# An antibody Fv against a bacterial PC4 domain protein

## The covered surface

The binder covers a patch of strands and loops where hydrophobic side chains lie among arginines and lysines. This surface belongs to a bacterial transcriptional coactivator p15 (PC4) C-terminal domain-containing protein.

Target sequence: MKQVAQLDVTDNKRLVLSIGEFRGAERVDLRQYVKVKDTDEYIPTPKGINFSAEWIDDFVKMVEKLKEN

Starting Fv: VH: EVQLVQSGAEVKKPGSSVKVSCKASGYTFTDHPISWVRQAPGQGLEWMGVIIPIIDETNYAQKFQGRVTITADESTSTAYMELSSLRSEDTAVYYCAREKSNNYPEFLYWGQGTLVTVSS VL: NFMLTQPHSVSESPGKTVTISCTRSSGSIMDEYVQWYQQRPGSAPTTVIYEDSKRFSGVPDRFSGSIDSSSNSASLTISGLKTEDEADYYCQSADPNTWPAVFGGGTKLTVL

Backbone model:
């Protein structure tokens, strides 16, 4: 997975947006990462979503709904 | 050699709690998550939850949410699973299992199992 | 959420080949890795196959795993069956979103 964006949520938690290939299909992953104690390294947690890259445009449209209020 | 050694069998009354231990050796404890899996008599394997010791995070199966607590003690290289409000259908063998790496459920090593019997 | 469906039991004679299926109910079997575990009577599970087709250390090469997207299933194939292969076999995968482990119902292999 290649990281394409991140959002720092707290001092030790990030949302990380990634894209990569698995078995010939391109996947998008949006996931919480947490900082390893006493390091600058972040590792993924089970808190996330993973979907086919074919849905990227639909995902963007869904997220844009938040701005319409 | 990787080993996961669990605490001994327990007999419990309905409504009580049980806490099963899983002592790990042969590797760096914080490098690998530990899952808990149970098996009722004559039944299949059922995943209960996982602890990721390096970040002290847990993930529980929805069925056990609110009744299970999984913890880890880095100083003793020991994971714990506590199940509360026990019922007769919680009678099972409880296994700990170590994940391969990268916080992903691939269980390469298993504990010997702990029989928990819930009876009146 | 999805289920993994296995036959309840299979049987075959020593020296023969058996295949145990593991069919995913929704989503694609191709979405996540599949593992296979062996459980002999009275014993803890042990790992046979991980990441679809990789044999764990010490597992004989007569055990093999495969994935078939068209049937949405994984398979464990055991050739040259021995009486010691008599056990329960479980497939396991994960939900790609939150990574809970999902086990198949198990298959009892009898070697007659």
């Amino acid at each position: 997975m290649k990281q394409v964006a991140q959002l720092d949520v707290t001092d030790n938690k990030r949302l990380v947006l990634s894209i990569g290939e698995f078995r010939g299909a391109e996947r998008v992953d949006l996931r919480q990462y947490v900082k390893v104690k006493d390091t600058d390294e972040y590792i993924p947690t089970p808190k996330g979503i993973n979907f086919s890259a074919e849905w990227i445009d639909d995902f963007v449209k869904m997220v844009e709904k938040l701005k319409e209020n | 050699e990787v080993q996961l050694v669990q605490s001994g069998a327990e007999v419990k009354k309905p409504g009580s709690s049980v806490k099963v231990s899983c002592k790990a050796s042969g590797y760096t404890f914080t490098d690998h998550p530990i899952s808990w899996v149970r098996q009722a008599p004559g039944q299949g394997l059922e995943w209960m939850g996982v602890i990721i010791p390096i970040i002290d995070e847990t993930n529980y199966a929805q069925k056990f949410q609110g009744r299970v607590t999984i913890t880890a003690d880095e100083s003793t290289s020991t994971a714990y699973m506590e199940l509360s409000s026990l019922r007769s259908e919680d009678t099972a063998v409880y296994y700990c299992a170590r994940e391969k790496s990268n916080n992903y459920p691939e269980f390469l090593y298993w504990g010997q199992g702990t029989l928990v019997t819930v009876s009146s | 959420n999805f289920m993994l469906t296995q036959p309840h039991s299979v049987s075959e004679s020593p020296g023969k080949t058996v295949t145990i299926s593991c069919t995913r109910s929704s989503g694609s079997i191709m979405d996540e890795y599949v593992q296979w575990y062996q459980q002999r009577p009275g014993s803890a599970p042990t790992t046979v196959i991980y990441e679809d087709s990789k044999r764990f250390s010490g597992v004989p090469d007569r055990f093999s795993g495969s994935i078939d997207s068209s049937s949405n299933s994984a398979s464990l194939t055991i050739s040259g069956l021995k009486t010691e292969d008599e056990a329960d076999y479980y497939c396991q995968s994960a939900d790609p979103n939150t990574w809970p482990a999902v086990f198949g119902g198990g298959t009892k292999l009898t070697v007659l």

All structures and binding outcomes described here come from computation rather than measurement. Binder residues carry the prefix HC (heavy chain) or LC (light chain) and are numbered sequentially along each chain, not by an antibody scheme. Residues without a prefix belong to the target.

## CDR-L3 and the CDR-H2 contact

The first design carries LC P100->D, at a CDR-L3 proline with no lasting target contact. Our calculations indicate that it favors complex formation, and it becomes the current lead. The aspartate also stays clear of the target. HC I55 gains a contact with V36 and LC P96 loses one with N50, but neither change clearly explains the result.

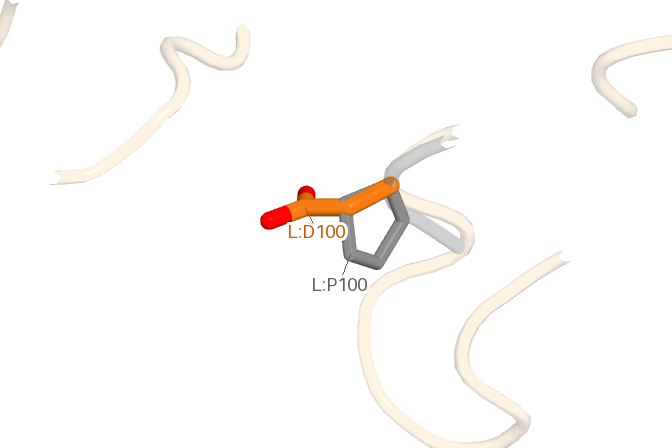
LC P100->D, with the old side chain gray and the new one orange; target residues, blue in close-ups, are too distant to appear here. The close-ups each come from a single predicted structure, whose polar contacts are dashed; the text follows the consensus of the predictions, so the two can differ.

HC I54->K replaces a CDR-H2 isoleucine resting against V36. It is predicted to benefit binding and is carried forward. The lysine lies against both V36 and I43, which suggests that its long aliphatic stem covers more of this hydrophobic patch.

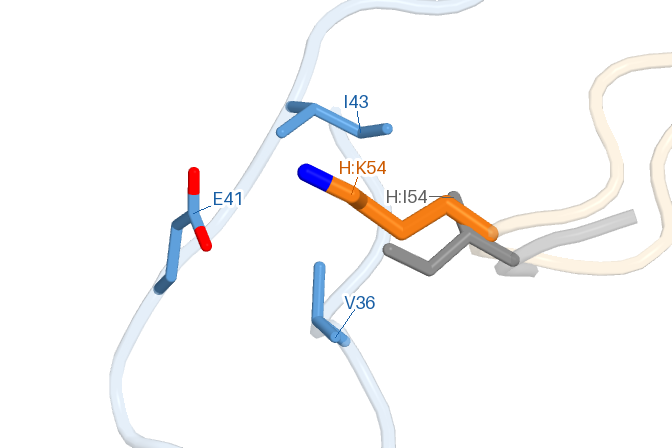
HC I54->K beside target V36, E41 and I43.

## Around F22 and P46

LC Y33->D exchanges a CDR-L1 tyrosine that lies against F22 and R23. If it were made, binding would be expected to suffer severely. The aspartate forms a salt bridge with R23 but leaves F22, and the charge pair apparently cannot replace the nonpolar contact.

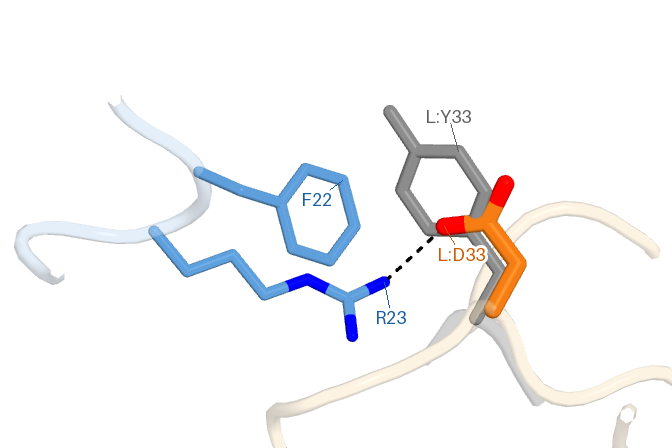
LC Y33->D beside target F22 and R23.

HC I52->L/LC I29->D alters a CDR-H2 isoleucine seated on P46 and a CDR-L1 isoleucine that grazes R23. In our calculations the pair disfavors complex formation. The leucine only brushes P46, and the aspartate holds no contact. LC W99 also slips off P46 and LC M30 loses its packing against R23, although HC K54 gains a salt bridge to E41. Looser packing may be responsible, but neither mutation is tested alone.

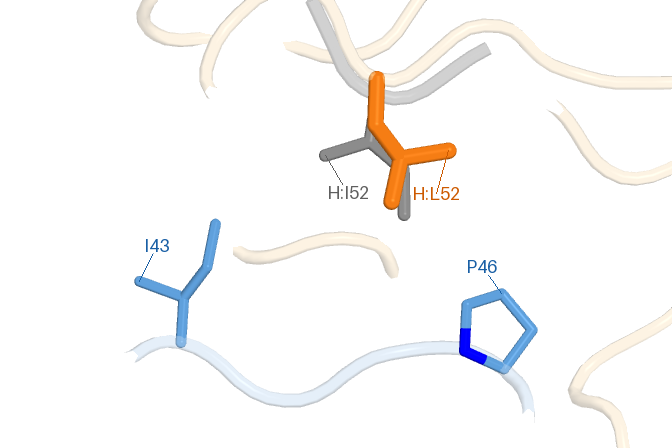
HC I52->L beside target I43 and P46.

LC W99->S replaces the CDR-L3 tryptophan that spans R31, P44, T45 and P46. Relative to the current lead, it is predicted to be detrimental. Serine keeps none of these contacts, presumably because it is too short to reach them.

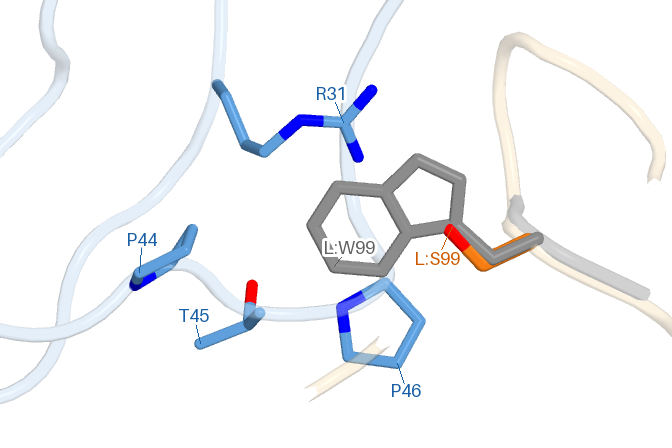
LC W99->S with target R31, P44, T45 and P46.

## Backbone contacts at R31 and R23

LC P96->T changes a CDR-L3 proline that touches N50 and hydrogen-bonds to R31 through its backbone. Modelled binding would probably be unaffected, and the lead stands. Threonine retains the N50 contact without the hydrogen bond, so that bond may contribute little.

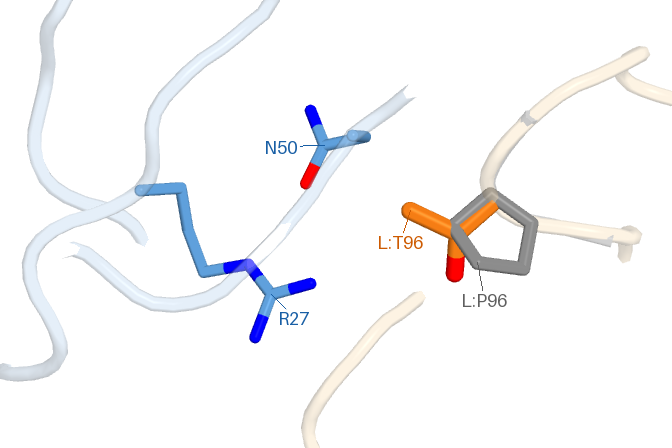
LC P96->T near target R27 and N50.

In CDR-L1, LC E32->S replaces a glutamate whose backbone hydrogen-bonds to R23. The calculations favor complex formation with this mutation, which joins the lead. Serine preserves the bond, while in CDR-H3 HC Y104 settles against F22 and HC N103 loses its bond to the P44 backbone. The benefit may be an indirect effect of removing the acidic group.

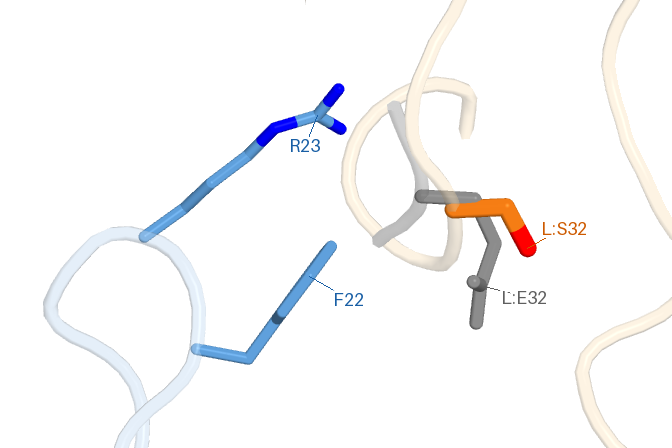
LC E32->S near target F22 and R23.

LC S32->W next puts a large aromatic residue in place of that serine, whose link to R23 is through the backbone. It is predicted to be neutral, so serine stays. The bond persists, though HC Y104 leaves F22. Since small and large residues fare alike, the earlier gain more plausibly reflects losing glutamate than reducing bulk.

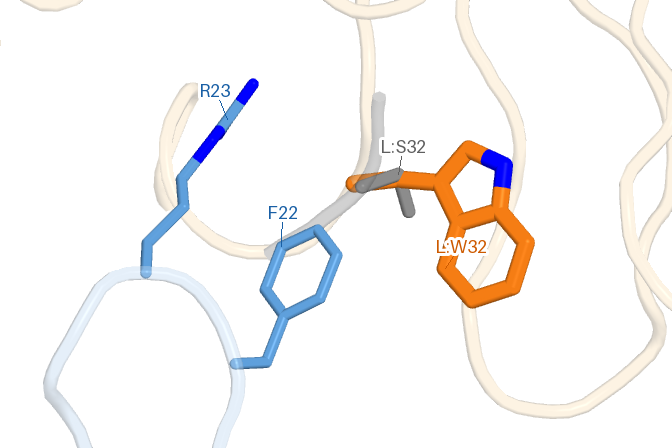
LC S32->W near target F22 and R23.

LC M30->T/LC D100->P replaces a CDR-L1 methionine that meets R23 through both packing and a backbone bond, and restores proline at the noncontacting CDR-L3 position. Binding would be expected to be greatly compromised. Threonine keeps both interactions, proline has no stable contact, and HC Y104 leaves F22. Undoing the earlier favorable mutation probably contributes, but the contacts do not explain so large a loss.

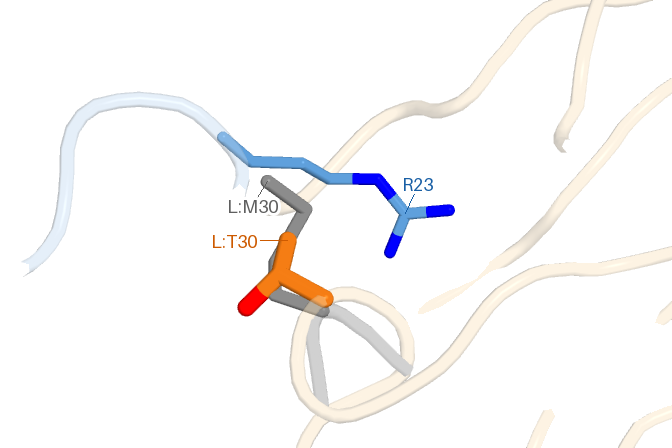
LC M30->T beside target R23.

## F22 and the segment from I43 to N50

LC Y33->I returns to the tyrosine lying against F22. Our calculations find it neutral toward complex formation, and tyrosine is retained. Isoleucine still covers F22, although HC Y104 no longer does. Taken with the aspartate result, this suggests that the position needs hydrophobic bulk but not necessarily a ring.

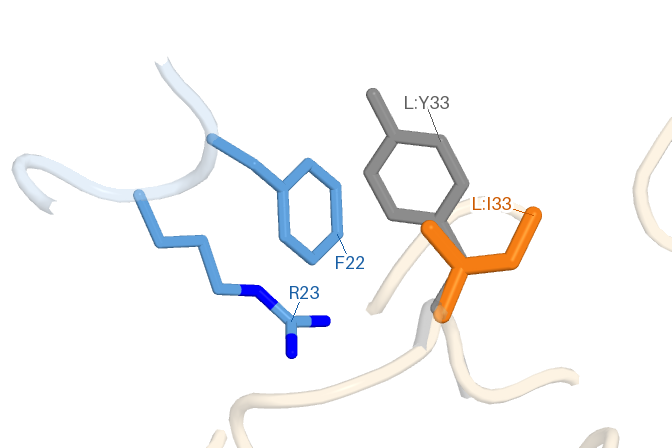
LC Y33->I beside target F22 and R23.

LC T98->N alters a CDR-L3 threonine that just reaches P46. It is likely neutral for predicted binding, and the lead is unchanged. Asparagine skims P46 and G48, consistent with a peripheral role.

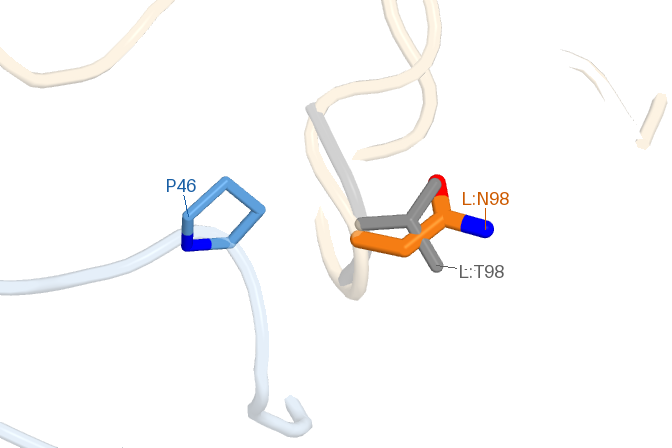
LC T98->N near target P46.

HC K54->R/LC N97->G changes the lysine on V36 and I43, together with a CDR-L3 asparagine. The latter touches I49, hydrogen-bonds to the N50 backbone and engages R31 through its own backbone. Computed binding would remain much the same, so neither mutation is kept. Arginine preserves the packing and adds a salt bridge to E41, glycine retains only the R31 bond, and HC E57 pairs with K47. Gains and losses may cancel, though this design cannot separate them.

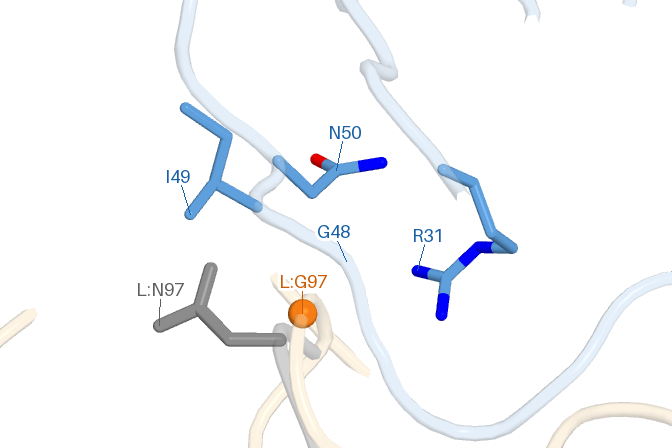
LC N97->G with target R31, G48, I49 and N50.

HC Y104->K/LC T98->N replaces the CDR-H3 tyrosine on F22 and the threonine at the edge of P46. Our calculations indicate that the pair favors complex formation, and both enter the lead. The lysine has no persistent contact, the asparagine again skims P46 and G48, and HC N102 now meets I43. Because LC T98->N alone is neutral, the gain probably depends on the lysine, by itself or in combination, perhaps through a shift in CDR-H3.

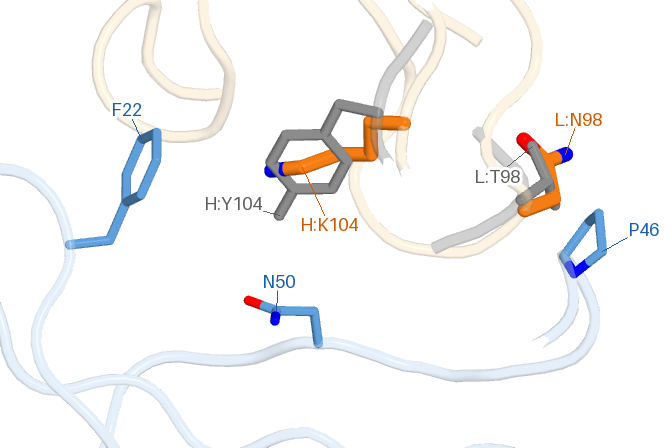
HC Y104->K/LC T98->N with target F22, P46 and N50.

## Side chains facing R31 and R23

LC W99->Y places a different aromatic residue where tryptophan covers R31, P44, T45 and P46. It is predicted to be detrimental relative to the current lead. Tyrosine hydrogen-bonds to R31 and rests against R31 and P46, but gives up P44 and T45. HC N102 leaves I43 and, along with HC N103, bonds to the P44 backbone. As with serine, the likely cost is the loss of the broad indole surface.

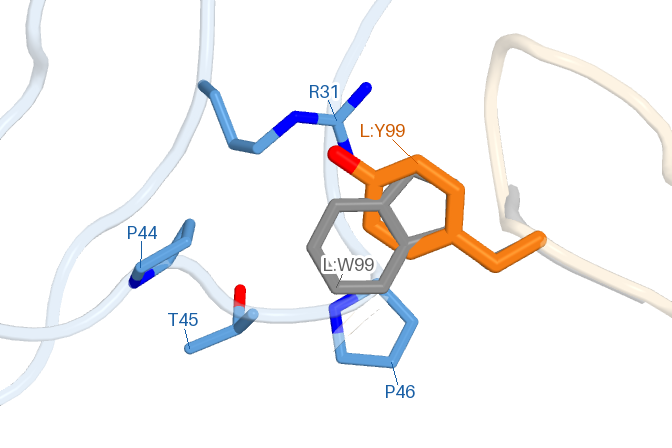
LC W99->Y with target R31, P44, T45 and P46.

LC D52->N converts the CDR-L2 aspartate that forms a salt bridge with R23 into its amide. If it were made, binding would be expected to weaken. Asparagine makes only glancing contact with R23, while LC Y33 meets that arginine and HC N102 trades I43 for the P44 backbone. With size nearly unchanged, the missing charge is the probable cause.

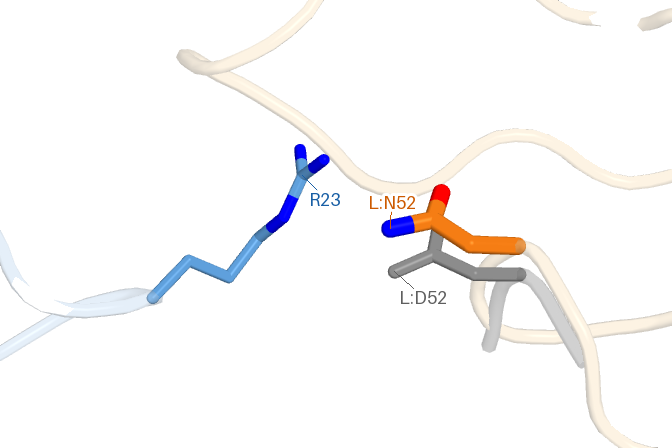
LC D52->N beside target R23.

HC I52->T/LC D52->F changes the isoleucine on P46 and the same partner of R23. The calculations strongly disfavor complex formation. Threonine leaves P46 and merely grazes I43. Phenylalanine lies against F22 and R23, but the salt bridge disappears, as do the backbone bonds from LC I29, LC M30 and LC S32 to R23. HC N102 gains a bond to the P44 backbone. Disruption around both R23 and P46 is a plausible cause, although the share of each mutation is unknown.

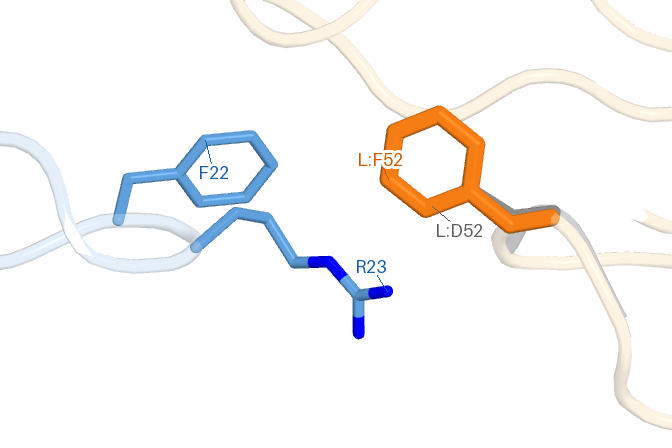
LC D52->F beside target F22 and R23.

## The interface as a whole

The best design combines HC I54->K/HC Y104->K/LC E32->S/LC T98->N/LC P100->D. Its predicted binding is far better than that of the start, and its interface is modelled with confidence.

Final Fv: VH: EVQLVQSGAEVKKPGSSVKVSCKASGYTFTDHPISWVRQAPGQGLEWMGVIIPKIDETNYAQKFQGRVTITADESTSTAYMELSSLRSEDTAVYYCAREKSNNKPEFLYWGQGTLVTVSS VL: NFMLTQPHSVSESPGKTVTISCTRSSGSIMDSYVQWYQQRPGSAPTTVIYEDSKRFSGVPDRFSGSIDSSSNSASLTISGLKTEDEADYYCQSADPNNWDAVFGGGTKLTVL

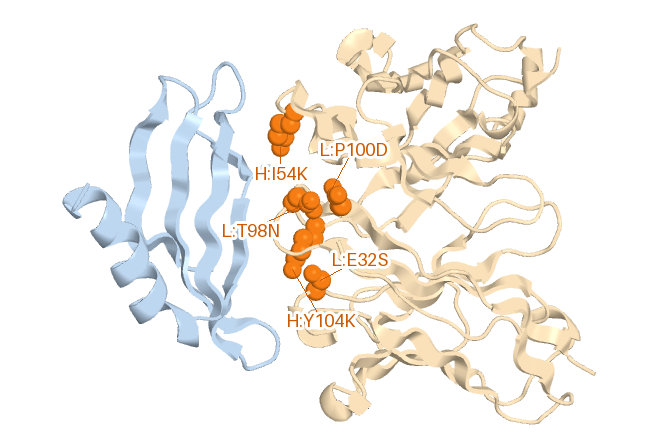
The final complex, with the target pale blue, the binder pale orange and side chains that differ from the start as orange spheres.

The predictions favor a binder that surrounds R23 with a negative charge at LC 52 and backbone hydrogen bonds from CDR-L1, while a hydrophobic residue at LC 33, tyrosine or isoleucine, covers F22. They favor tryptophan at LC 99, spanning R31 and P44 to P46, and a long side chain such as lysine at HC 54, over V36 and I43. Isoleucine at HC 52 appears to suit P46, though that evidence comes only from paired mutations.

Where side chains make little direct contact, the preferred choices are aspartate over proline at LC 100, an uncharged residue at LC 32, and lysine at HC 104 alongside asparagine at LC 98. The calculations argue against shrinking LC W99, neutralizing LC D52 or making LC 33 acidic, even when the replacement offers a new hydrogen bond or salt bridge.